User: How can a small protein grip a site that mixes exposed backbone, a proline and a patch of lysines? The target is an archaeal 14.7 kDa ribonuclease H-like protein, and the binder has 79 residues.

Target sequence: MSIYLYVDGASKGNPGDAAIGLIIKDCNGKVLRKYKEYIGVATNNMAEYIALKKGLEIAAEYGKDITVMMDSRLLVKQMRKEYKVKKAHLREMMRKIEDIIARNNLNVSYIYIPREENADADRLANDAIIEHYNNNRM

Starting binder: MRRFRELARRFRRALDNGEVDRELLREFVRALAAEEGDPSIDPNNVFIYDGEDMSEEEAREEARRRGLKFVRLPRRLVE

This is the structural model for those sequences.
């Protein structure tokens, strides 16, 4: 079954309070899973990597053919091996993502989409940040 | 000046290791704003660029798109 994984990492500033949002759809556009999580202070790039890693972990439960939709040109190019990843902790995260792919025998492709087409994942991530602030005010 | 440089080195290490926490971020950004004499630099609106993983042009465009204040982290802060 072909799976479409939408991921977004959000941060308030870079670095700043950060969260992830993701949505998994089947080939008919049916939503199979939504997920959001506040992840602490991170750069936007780190948040995007965390979203991708978590997204692939969850998506592997639904199928092996996964198309990842991202609104970060940098991350798409890095995952396609077109750009080098210079920071050691991001290379470590890339290694973890590749381990998930290998262990689960996944077939993964990465597609850039405009931010407007990733609005639902973005909303989930921002909701997680807002919920964090509301929970810690109380 | 020595206090700012020590804080900046600590911040740079945390950034390189993906370990920046809220208190360090606030402390560094406030110190940076004071060092630069620029009160518009604020922990909630800053995009700190350190020269890694994207070009300066791409980073400035990203900061502009998100409505964030672009700030370059000086290389000389690492010793």
């Amino acid at each position: 079954m072909s799976i479409y994984l939408y991921v977004d990492g959000a941060s308030k500033g870079n670095p700043g309070d950060a969260a992830i949002g993701l949505i998994i759809k089947d080939c008919n556009g049916k939503v199979l899973r939504k997920y959001k999580e506040y992840i602490g202070v991170a750069t936007n790039n780190m948040a995007e990597y965390i979203a991708l890693k978590k997204g692939l972990e969850i998506a592997a439960e639904y199928g092996k053919d996964i198309t990842v939709m991202m609104d970060s040109r940098l991350l798409v190019k890095q995952m396609r091996k077109e750009y080098k990843v210079k920071k050691a902790h991001l290379r470590e995260m890339m290694r973890k993502i590749e381990d998930i792919i290998a262990r689960n025998n996944l077939n993964v492709s990465y597609i850039y989409i405009p931010r407007e087409e990733n609005a639902d994942a973005d909303r989930l991530a921002n909701d997680a940040i807002i919920e964090h602030y509301n929970n810690n005010r109380m | 000046m020595r206090r700012f440089r020590e804080l900046a080195r600590r911040f740079r290490r945390a950034l390189d290791n993906g370990e920046v926490d809220r208190e360090l971020l606030r402390e560094f950004v406030r110190a940076l704003a004071a060092e630069e004499g620029d009160p518009s630099i604020d922990p909630n609106n800053v995009f700190i660029y350190d020269g890694e993983d994207m070009s300066e042009e791409e980073a400035r465009e990203e900061a502009r798109r998100r409505g964030l204040k672009f700030v370059r982290l000086p290389r000389r802060l690492v010793e």

Expert: Backbone needs hydrogen-bond partners, proline offers nonpolar surface, and lysines attract acids. In the starting model, binder V46 and I48 pair backbone to backbone with target N14, while binder F11, L15, V20, L25 and I48 surround target P15. Binder D16 and D50 form salt bridges with target K87, and binder R22 forms one with target D17. All structures and binding outcomes here are computational estimates, and none has been measured.

User: What does D16E + V46F do to the binder?

Expert: It ranks worse than the start. In the first helix, E16 keeps a backbone hydrogen bond to target H89 but loses the salt bridge to K87. On the strand, F46 still pairs with target N14. The lost bridge could explain the drop, though neither mutation is tested alone.

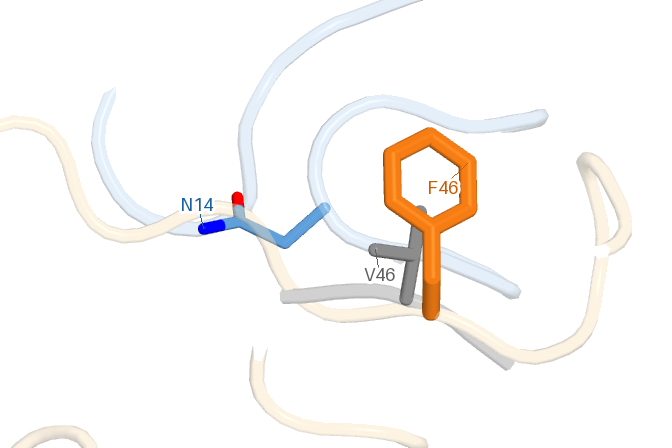
V46F beside target N14, with the old side chain gray, the new one orange and target residues blue. Each close-up shows one of several predicted models, with close polar atoms joined by dashes; a bond that most other predictions lack is treated as absent in the text.

User: And R26E + F47Y?

Expert: The predicted effect is neutral, so the start stays. Position 26, in the second helix, has no lasting target contact with either charge. Y47 rests against target N14 as phenylalanine does, and its hydroxyl finds no target partner.

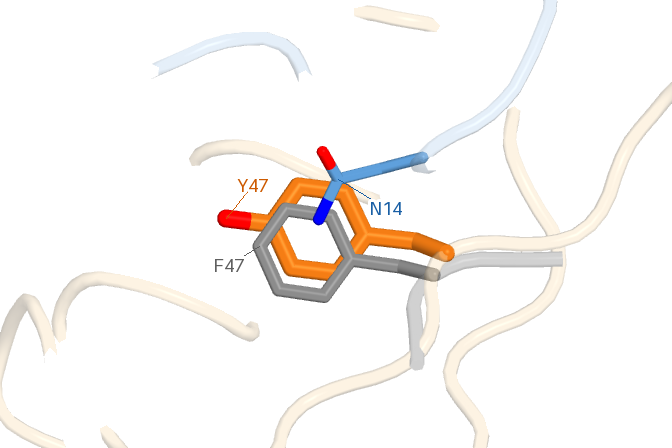
F47Y beside target N14.

User: How does F47E + L68A fare?

Expert: This variant ranks lower. E47 hydrogen-bonds to target N14, but binder I48 loses one of its bonds to that residue. Shortening loop residue L68 to alanine removes its packing against target G13, which may cost useful nonpolar contact.

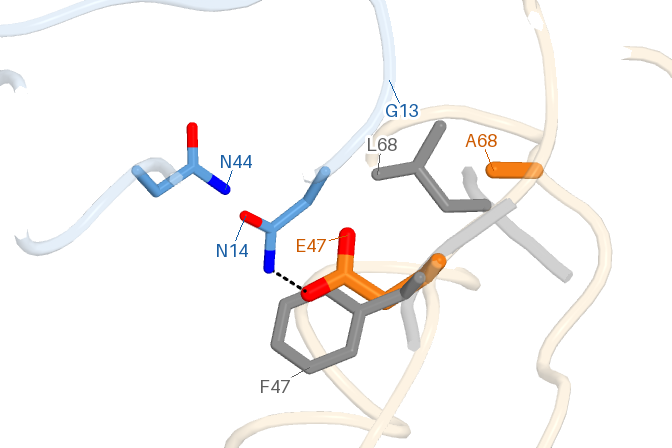
F47E + L68A with target G13, N14 and N44.

User: What about D21V + R22F?

Expert: It is predicted to impair binding. Position 21 only grazes target V41 either way. In the second helix, R22 bridges to target D17 and hydrogen-bonds to Y38, whereas phenylalanine can do neither and leans on V41. That exchange may contribute, but the valine's share is unknown.

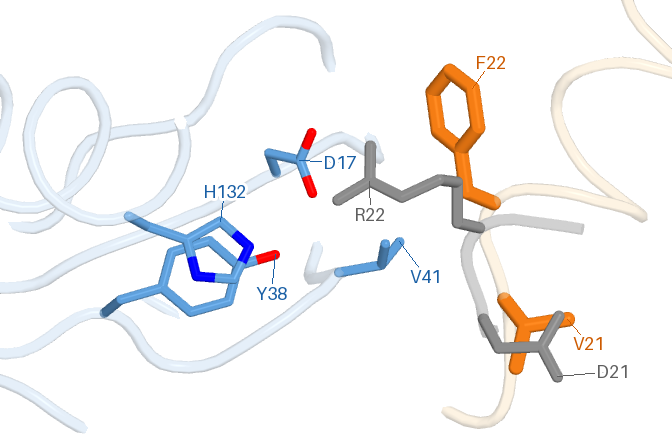
R22F + D21V with target D17, Y38, V41 and H132.

User: And R22E + F47E?

Expert: The ranking hardly moves, and the start stays. E22 also gives up target D17 and Y38, so those contacts appear dispensable here. E47 again bonds to target N14, while binder N44 and R66 gain contacts with target K12, possibly compensating. Since E47 is tolerated, L68A becomes the likelier cause of the earlier drop.

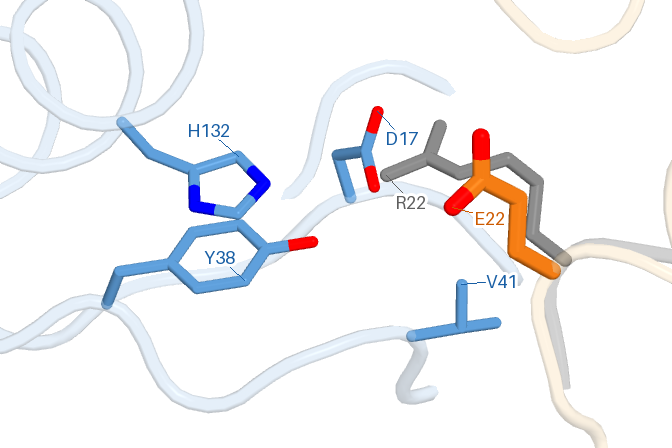
R22E with target D17, Y38, V41 and H132.

User: What happens with R12K + F47Y + E52D?

Expert: It ranks higher and becomes the best design so far. Binder K12 remains a positive charge near target K87, and Y47 still lies against N14. In the loop after the strand, the shorter D52 trades packing on target K87 for glancing contact with N45, K86 and K87, while binder D53 picks up target L74. These contacts do not clearly explain the gain.

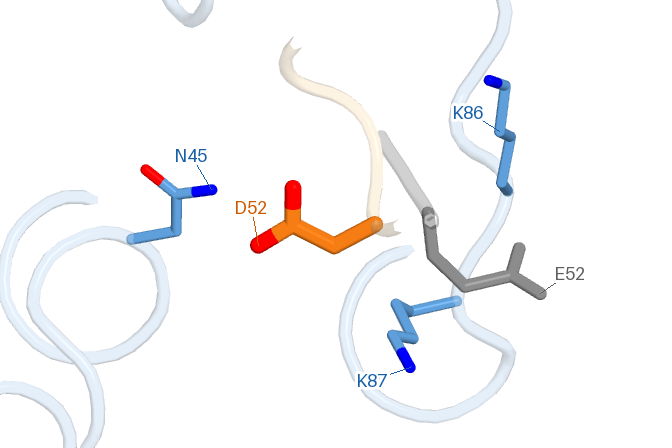
E52D with target N45, K86 and K87.

User: On that design, what does D53E + M54E do?

Expert: It is predicted to improve binding, and both mutations are carried forward. E53 keeps hydrogen bonds to target Q78 and the K86 backbone, and also reaches the K87 backbone and L90. Where M54 only brushes target L74, E54 packs against it and bonds to N45. Binder D52 gains a backbone bond to target K86 and a salt bridge to K87. Glutamate's reach and charge plausibly suit this lysine-rich patch.

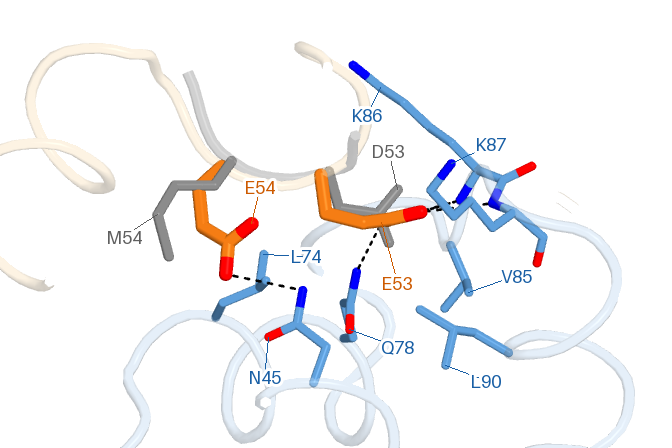
D53E + M54E with target N45, L74, Q78, V85, K86, K87 and L90.

User: How about F11I + R22K + E53W?

Expert: The predicted effect is negative. I11 loses the first helix's phenylalanine contact with target P15, and K22 keeps the bridge to D17 but not the bond to Y38. W53 lies on target L74 but cannot reproduce the carboxylate's hydrogen bonds, and binder D50 and D52 both lose their bridges to K87. Disruption of this acidic loop is a plausible cause.

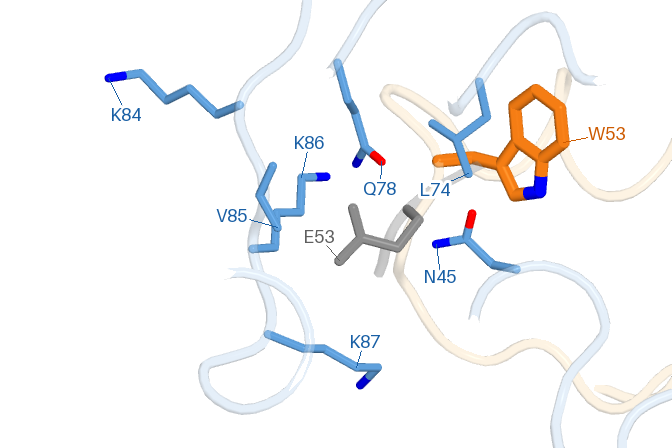
E53W with target N45, L74, Q78, K84, V85, K86 and K87.

User: And F11P + Y47R?

Expert: This ranks far worse, and the complex cannot be modelled with confidence. The original rings sit against target P15 and N14, respectively. Proline may break the first helix, but without a reliable structure that is conjecture.

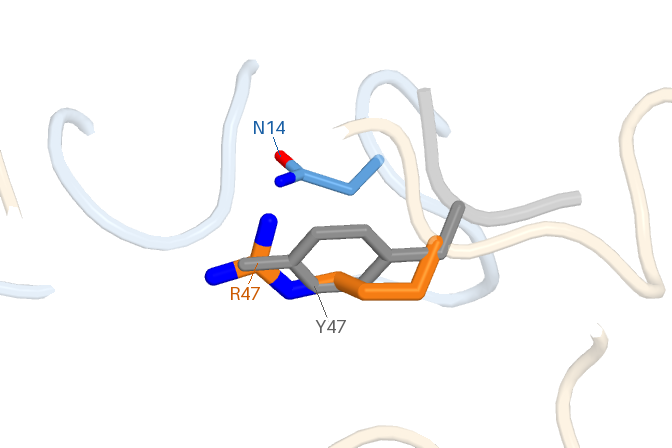
Y47R beside target N14.

User: What about K12D + V20L?

Expert: It is predicted to be strongly deleterious. D12 removes a like charge near target K87 but forms no lasting contact, and loop residue L20 adds target V41 to its P15 contact. Both look harmless locally, yet binder D52 loses its bonds to target K86 and K87, and E53 loses Q78. The damage may be indirect.

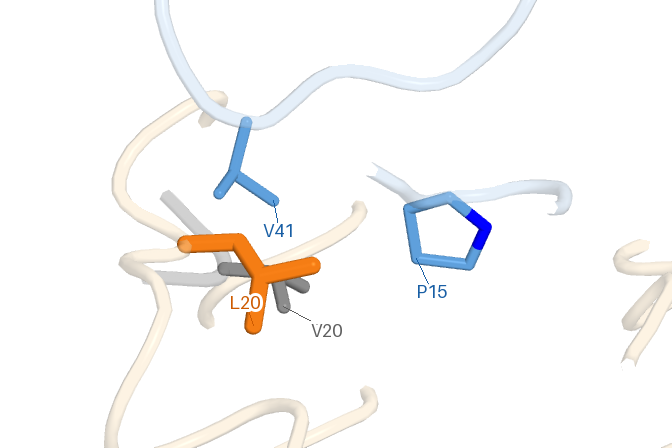
V20L with target P15 and V41.

User: How does Y49W + L68F + L73F fare?

Expert: It ranks better, making it the best design so far. Neither 49 nor 73 has steady target contact, before or after. F68 covers target K12 as well as G13, which leucine already touches, and binder R66 exchanges its hydrogen bonds to target S11 for one to N44. A broad ring may suit the exposed surface at a glycine, though the other mutations could act through the binder's fold.

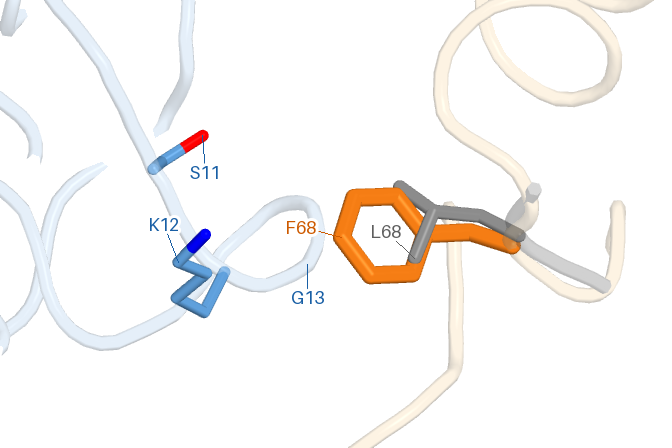
L68F with target S11, K12 and G13.

User: From there, what does E53S + E54M + E62D do?

Expert: The variant ranks much lower. S53 loses the bonds to target Q78 and the K86 and K87 backbone, and M54 loses N45. In the third helix, D62 lacks E62's salt bridge to target R115. Losing reach or charge at all these positions together probably explains the large drop.

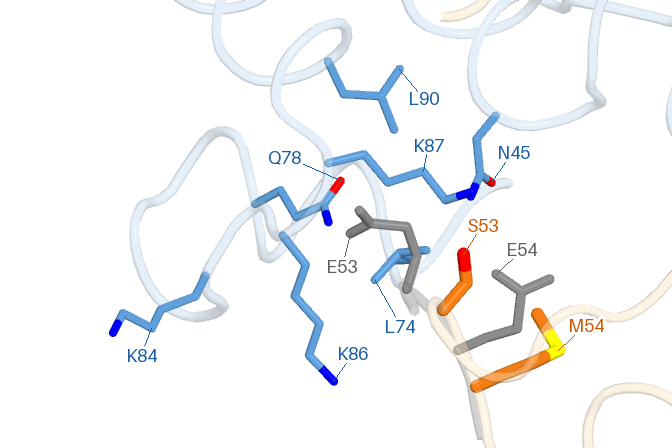
E53S + E54M with target N45, L74, Q78, K84, K86, K87 and L90.

User: And R22P + D50E?

Expert: These are predicted to impair binding. P22 retains only packing on target V41 and may strain its helix. E50, in the acidic loop, still bridges to target K87, but binder E54 loses N45. Preserving that bridge is not enough to offset whatever these changes cost.

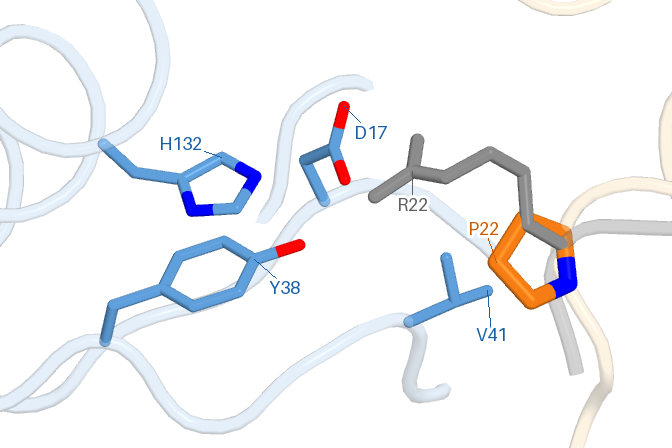
R22P with target D17, Y38, V41 and H132.

User: What about N17S + R22Y + D50P?

Expert: The predicted effect is strongly negative. Binder position 17 stays at the fringe of target H89, and Y22 keeps V41 while losing D17 and Y38. P50 abandons the bridge to target K87 and restricts the loop's backbone. As R22's polar contacts can be spared, position 50 is the stronger suspect.

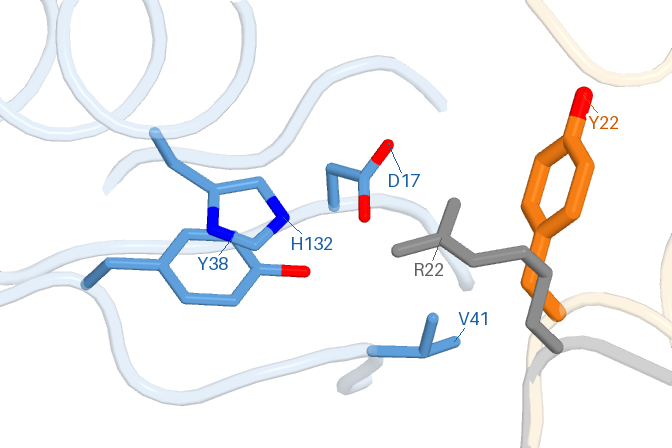
R22Y with target D17, Y38, V41 and H132.

User: How about L25V + D50Y?

Expert: It ranks far worse. In the second helix, V25 still touches target P15, as leucine does. Y50 hydrogen-bonds to the target N14 backbone instead of pairing with K87, and a neutral bond probably substitutes poorly for that charge pair.

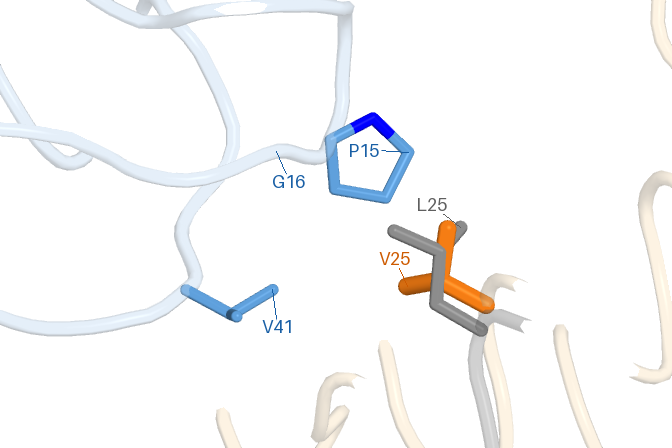
L25V with target P15, G16 and V41.

User: And G18N + R22A + R66K?

Expert: The outcome is predicted to be neutral, so nothing is carried forward. N18 gains packing on target M46, while A22 loses D17 and Y38. In the third helix, K66 keeps the bond to target N44 without arginine's close approach to the like-charged R115. Binder D52 loses its bonds to target K86 and K87, so gains and losses may cancel.

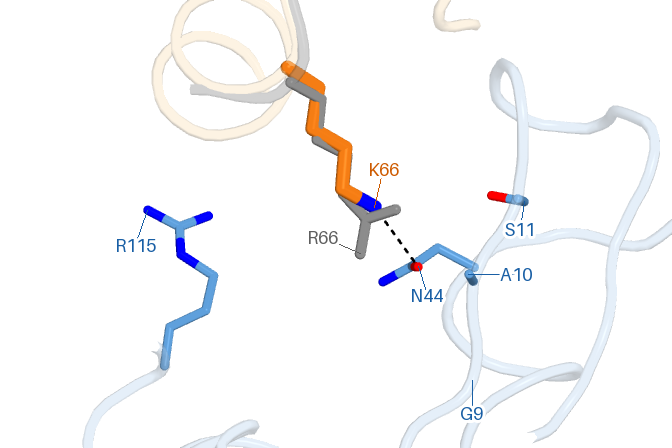
R66K with target G9, A10, S11, N44 and R115.

User: What does D21E + V46F + E53G do?

Expert: It ranks lower. E21 gives up a marginal contact with target V41, and F46 keeps the N14 pairing while adding packing on P15. Glycine at 53 has no side chain to bond with target Q78 or the lysines' backbone, and neighboring D52 and E54 lose their bonds too. A looser loop may be responsible, although V46F also appears in an earlier lower-ranked variant.

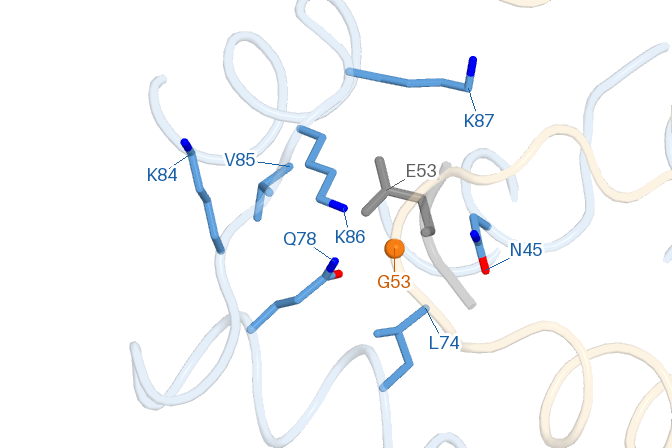
E53G with target N45, L74, Q78, K84, V85, K86 and K87.

User: And L25D + D50S?

Expert: The pair is predicted to be highly deleterious. D25 still touches target P15 but puts a charge in a nonpolar cluster, while S50 loses the K87 bridge. Either could be costly.

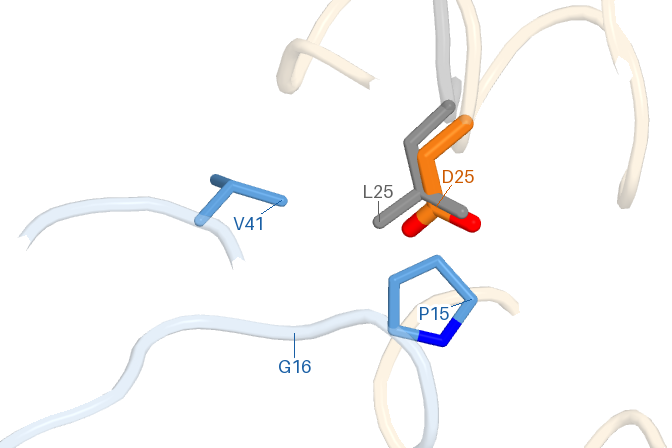
L25D with target P15, G16 and V41.

User: What about L25V + V46Q + E54S?

Expert: It ranks about the same and is not kept. V25 retains target P15, Q46 keeps the N14 pairing and adds a bond to the P15 backbone, and S54 loses N45. Valine's tolerance here points to D50Y as the main problem in their shared variant.

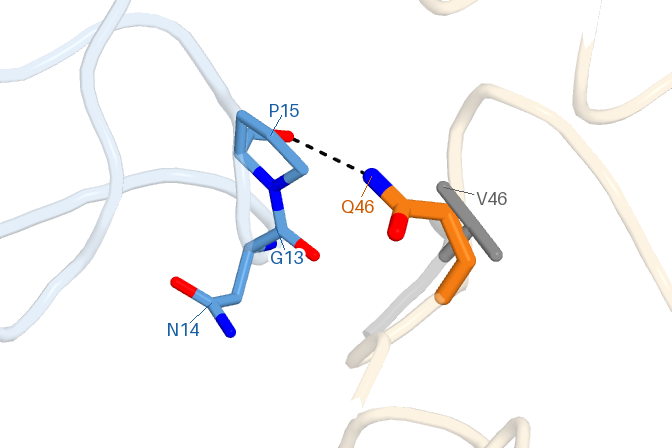
V46Q with target G13, N14 and P15.

User: Which design is best overall, and what does this target want?

Expert: The best carries R12K + F47Y + Y49W + E52D + D53E + M54E + L68F + L73F. It ranks far above the start, with a confidently predicted interface.

Final binder: MRRFRELARRFKRALDNGEVDRELLREFVRALAAEEGDPSIDPNNVYIWDGDEESEEEAREEARRRGFKFVRFPRRLVE

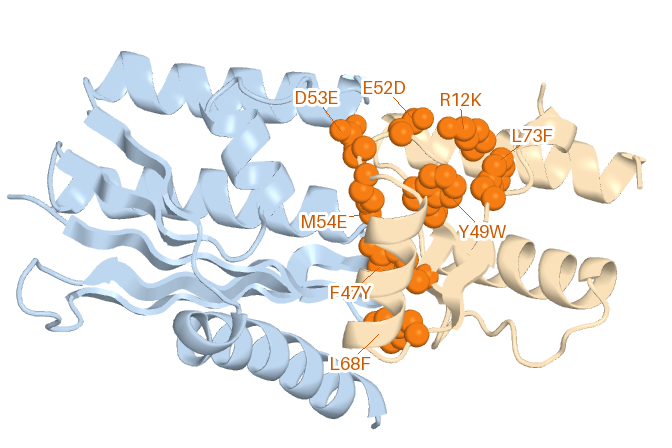
The whole final complex, with the target pale blue, the binder pale orange and side chains that differ from the start as orange spheres.

The predictions favor a strand whose positions 46 and 48 pair with the target N14 backbone, with nonpolar binder residues at 11, 15, 20 and 25 around target P15. A large hydrophobic residue at 68, phenylalanine in the best design, covers target K12 and G13.

They also favor an acidic loop, with binder D50 and D52 facing target K87 and E53 reaching Q78 and the backbone of K86 and K87. Binder D16 and E62 add salt bridges to target K87 and R115. Positions 22, 47 and 54 accept some substitutions despite their contacts.

Because mutations come in groups, individual blame remains an inference. The predictions most consistently disfavor a neutral residue at 50 and a tiny or aromatic one at 53. They also argue against helix prolines, an acid at 25 beside target P15, and the pairing of an acid at 12 with leucine at 20.